Researcher: A loop phenylalanine stands out in this site on the gliding motility regulatory protein from Variovorax, with several side chains of the starting nanobody gathered around it.

The target sequence is: MTNEPPSSAQQQRKLRVLLVEDDADTLATTLGLLEAMGHWATGVRSAEAAIARFFEGAFDIVMVDIGLPALSGRDFAERLLRDHRVPIVFVTGQAEPAEAMPGTEWLRKPYAVEQLAEVLERSTAQ

The starting nanobody is: ELQLVESGGGLVQAGGSLTVSCAASGFTLSDGPSGWSRQAPGKERELVAYIDPEDDEIYEDTVKGRFTISRDNAKNTLYLQMNSLKPEDTAMYYCARSDYDPYFRTYWGQGTQVTVSG

Modeller: That is target F55. The nanobody also reaches the helical stretches around target R53 and R79. Numbering runs sequentially along each chain, without an antibody scheme. All structures and binding changes here are computed, not measured. Each mutant is compared with the parent sequence, meaning the best design so far.

Researcher: Take G35S/F104M. Binder G35 grazes target F55, while F104 in CDR3 nestles among target I51, F54, F76, R79, L80 and H84. Is this an improvement or a regression in binding?

Modeller: A predicted regression. S35 rests against F55, but M104 no longer packs with F76 or R79. Flexible methionine may fill that largely hydrophobic pocket less well, though either replacement could be responsible.

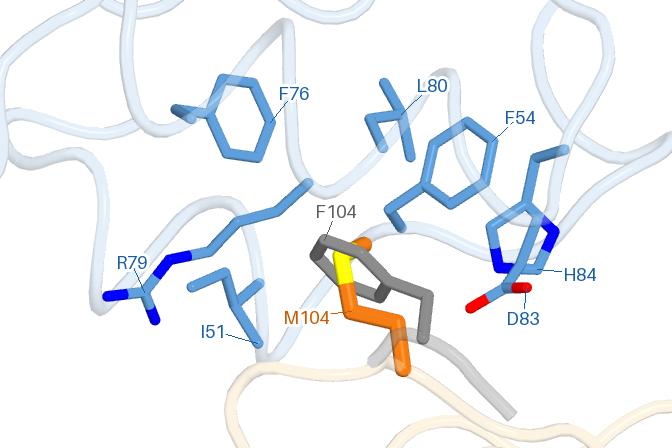
F104M, with the old side chain gray, the new one orange, and target residues including I51, F54 and L80 blue. The close-ups each come from a single predicted structure, whose polar contacts are dashed; the text goes by what most predictions agree on, which may be fewer bonds.

Researcher: Binder P33 in CDR1 lies against target A52 and F55. Does P33M gain or lose affinity?

Modeller: It is predicted to lose a great deal. No reliable bound arrangement emerges, so contacts cannot explain it. Proline's compact ring may shape the loop or fit where a longer chain cannot.

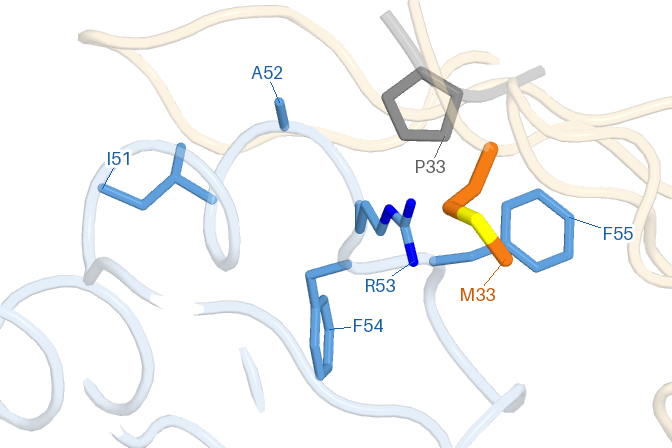
P33M beside target A52, R53 and F55.

Researcher: Briefly, what does F104R, replacing the binder's pocket phenylalanine alone, do to binding?

Modeller: Impairs it, by prediction. R104 gives up the pocket and only brushes target D83, probably because burying a charge among nonpolar side chains is costly.

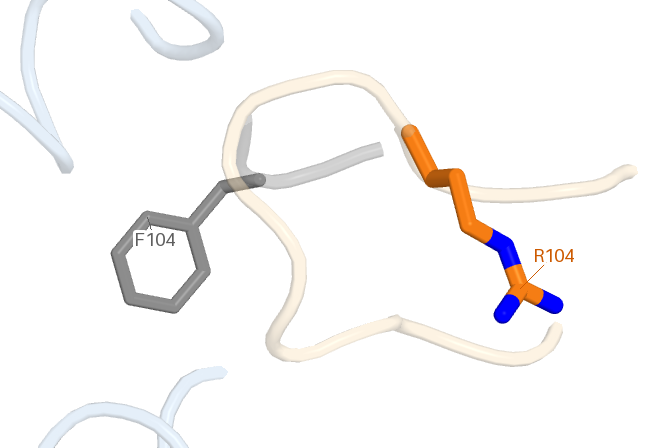
F104R, with the old binder superimposed on the new pose.

Researcher: Binder Y50 in CDR2 touches target F55 and A58 and hydrogen-bonds to the backbone of target R53. Is Y50L an improvement or a regression?

Modeller: A large computed regression. Leucine keeps F55 but loses A58 and the hydrogen bond. This spot seems to need tyrosine's reach and hydroxyl as well as hydrophobic bulk.

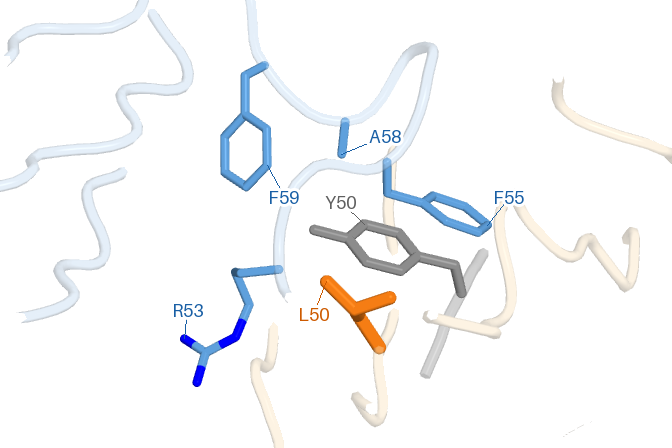
Y50L with target R53, F55, A58 and F59.

Researcher: Y50D/F104N changes both that tyrosine and the pocket phenylalanine. Is affinity gained or lost?

Modeller: Lost, heavily, in the prediction, and the complex cannot be placed with confidence. Small polar residues presumably give up aromatic packing on both patches, although their effects cannot be separated.

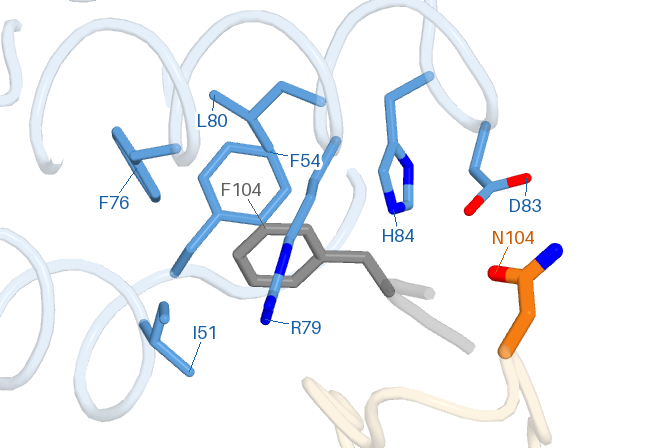
F104N, overlaid on the parent's pose, with target residues including I51, F54 and F76.

Researcher: In CDR3, S98 skims target F54, F55 and E56, and P102 skims target R79. What is the effect of S98T/P102G on binding?

Modeller: Essentially none is predicted. T98 packs against both phenylalanines and hydrogen-bonds to the E56 backbone, and the G102 backbone bonds to target R82. Binder F104 loses target F76, however, and glycine's flexibility may also offset the gains. The parent sequence stays.

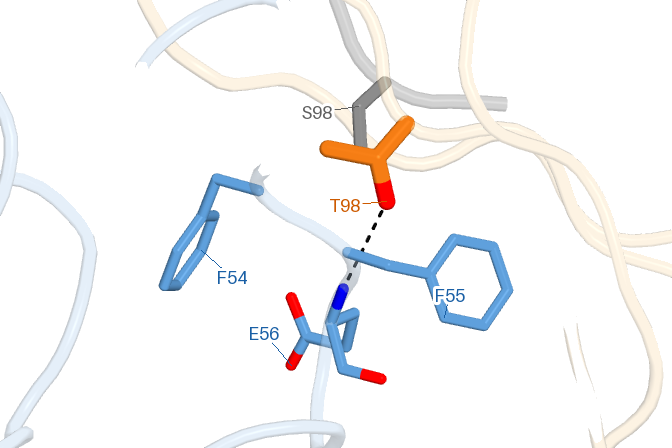
S98T next to target F54, F55 and E56.

Researcher: Binder Y103 leans on target R82, next to F104 in its pocket. Is Y103D/F104D an improvement or a regression?

Modeller: A modelled regression. Both aspartates make only glancing contact with target D83. Lost packing and repulsion from that acidic residue are plausible causes, consistent with charge being unwelcome at 104.

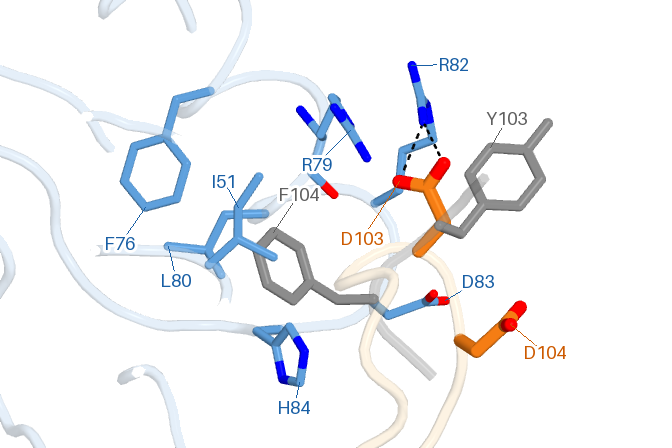
Y103D/F104D with target residues including R79, R82 and D83.

Researcher: Binder S34 in CDR1 and S98 both lightly touch the target's F55 loop. Does S34I/S98R gain or lose affinity?

Modeller: Its expected affinity falls sharply. There is no trustworthy pose to inspect, but one or both larger side chains may crowd that loop.

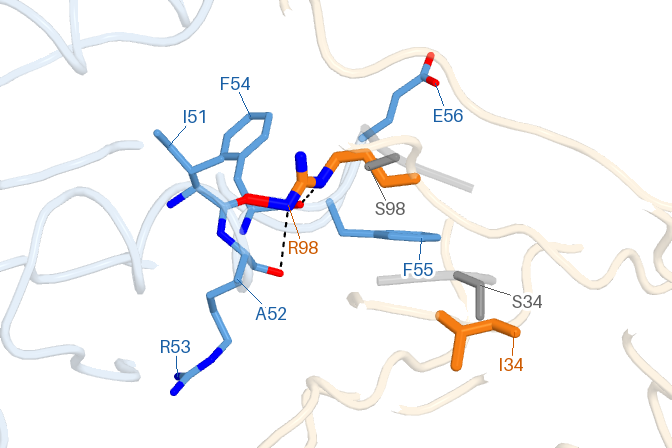
S34I/S98R near target F54, F55 and E56.

Researcher: Binder I58 in CDR2 sits against target W40. In short, I58L and binding?

Modeller: Predicted binding is impaired. L58 keeps W40 and adds target F59, while binder P53 loses target A52 and F104 loses a backbone hydrogen bond to target D83. The altered branching may nudge the interface, but the local contacts do not explain the decline.

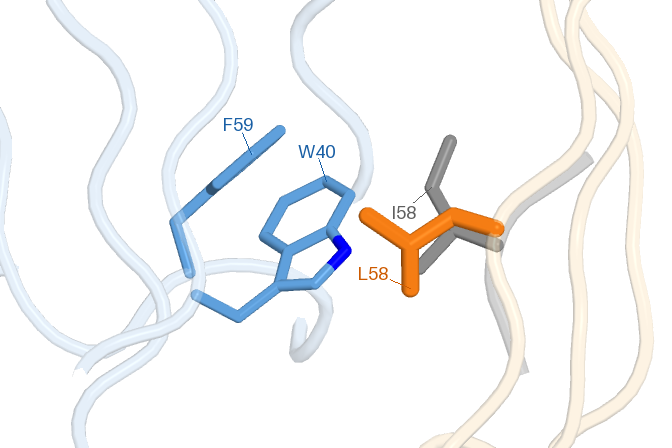
I58L with target W40 and F59.

Researcher: Binder Y100 in CDR3 contacts target I51 and bonds through its backbone to target R79, while F104 occupies the pocket. Is Y100V/F104I an improvement or a regression?

Modeller: A predicted improvement, and it becomes the parent sequence. V100 still meets I51. I104 packs among target I51, F76, R79, L80 and H84, and its backbone bonds to H84. Compact, branched hydrophobic side chains appear to suit this patch, though neither replacement can take the credit alone.

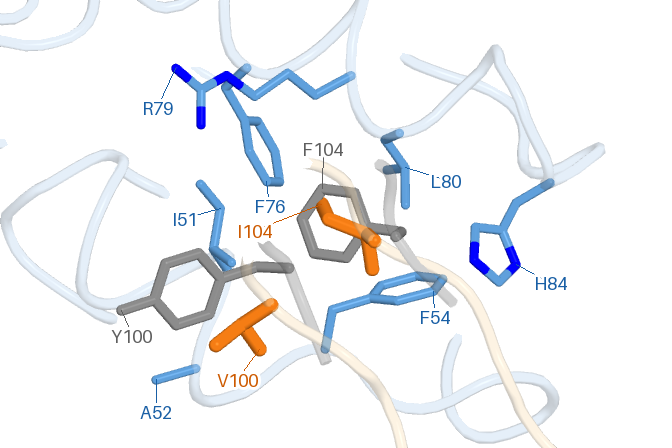
Y100V/F104I with target residues including I51, F76, L80 and H84.

Researcher: Binder P33 still touches target A52 and F55, and Y103 touches target R82. Does P33I/Y103S gain or lose affinity?

Modeller: It loses substantially in the prediction, with no dependable pose. The resemblance to P33M suggests the proline matters, but removing the tyrosine may contribute.

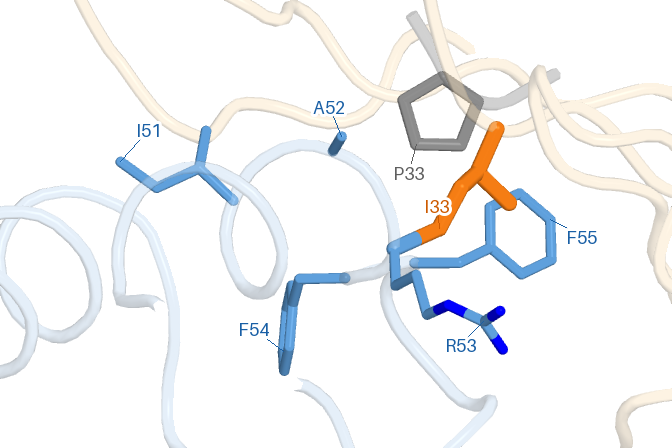
P33I alongside target A52, F54 and F55.

Researcher: Binder P53 in CDR2 rests on target A52. What does P53L do to binding?

Modeller: Improves it, as modelled, so this replacement is carried forward too. L53 keeps the packing and adds a backbone-to-backbone hydrogen bond with A52. Proline lacks an amide hydrogen, so restoring one is a likely reason. Elsewhere, a salt bridge forms between binder D101 and target R79, while one between binder R105 and target D83 disappears.

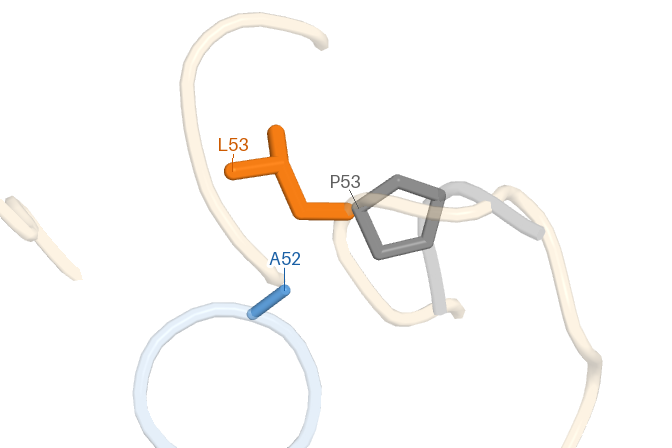
P53L beside target A52.

Researcher: Binder S34 makes only slight contact with target F55. Is S34T an improvement or a regression?

Modeller: Neither; it is predicted to perform on par, and the parent sequence stays. Threonine also just grazes F55, so its extra methyl group seems tolerated without adding anything.

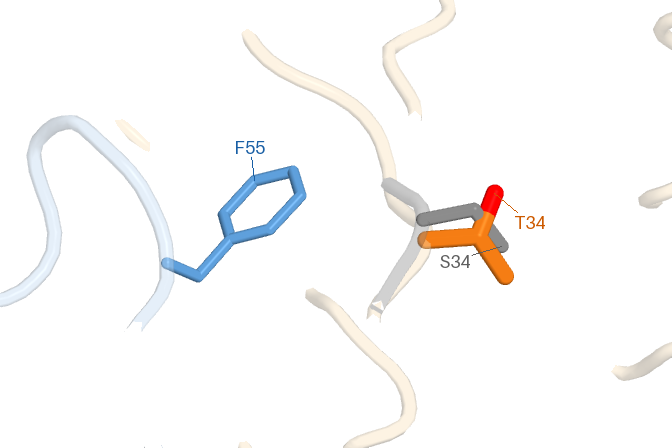
S34T near target F55.

Researcher: Binder L53 holds target A52, and I104 fills the pocket. Does L53F/I104Y gain or lose affinity?

Modeller: It loses much of its computed affinity. F53 retains both interactions with A52, whereas Y104 bonds to the backbone of target F54 but loses target F76, R79 and L80. Tyrosine's hydroxyl may keep the ring from seating as phenylalanine does, though a cost from F53 remains possible.

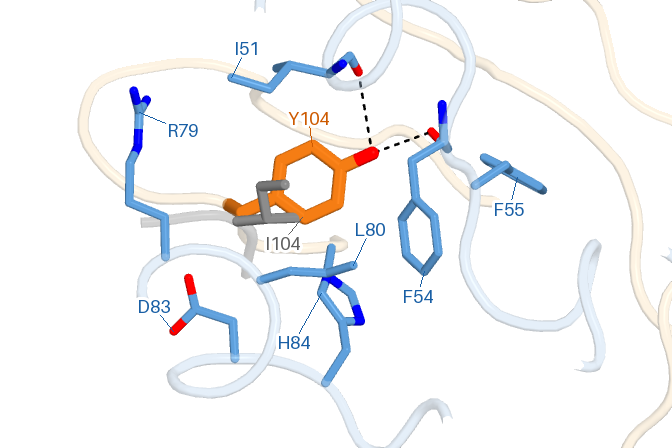
I104Y with target residues including I51, F54 and H84.

Researcher: Binder T106 in CDR3 packs against target E56 and hydrogen-bonds to it and to target H84. Briefly, T106K and binding?

Modeller: Severely impaired, by prediction. Lysine scarcely reaches E56 despite their opposite charges, and the nanobody shifts, losing contacts such as the D101 salt bridge. The long side chain probably cannot reproduce threonine's close hydrogen bonds.

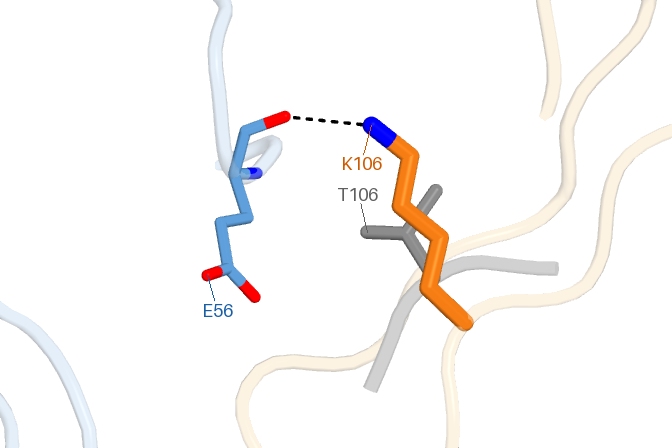
T106K and target E56, with the old binder superimposed on the new pose.

Researcher: Which design comes out best overall?

Modeller: The one carrying P53L/Y100V/F104I. It is predicted to bind far better than the start, with a confidently modelled interface.

Its sequence is: ELQLVESGGGLVQAGGSLTVSCAASGFTLSDGPSGWSRQAPGKERELVAYIDLEDDEIYEDTVKGRFTISRDNAKNTLYLQMNSLKPEDTAMYYCARSDVDPYIRTYWGQGTQVTVSG

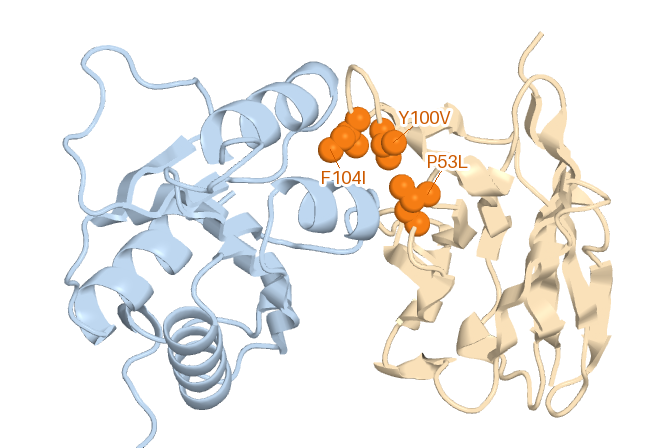
The final complex, with the target pale blue, the binder pale orange and side chains that differ from the start as orange spheres.

Researcher: What does this target want from a binder?

Modeller: The predictions favor a hydrophobic residue at binder 104, in the pocket formed by target I51, F54, F76 and L80. Phenylalanine serves, and isoleucine paired with valine at 100 does better. Around target F55, they favor tyrosine at binder 50 for packing and hydrogen bonding, with L47 and A96 alongside. They also favor leucine at 53, whose backbone can bond to target A52, and short, polar threonine at 106 beside target E56 and H84. Binder D52 and D56 pair with target R53, and D101 with target R79, although no mutant tests those aspartates.

The predictions also support keeping binder P33 and I58 and staying small at 34 and 98. They argue against charged or polar groups at 104, leucine at 50 and lysine at 106. Extra contacts or an opposite charge nearby do not ensure better predicted binding when existing interactions are lost in exchange.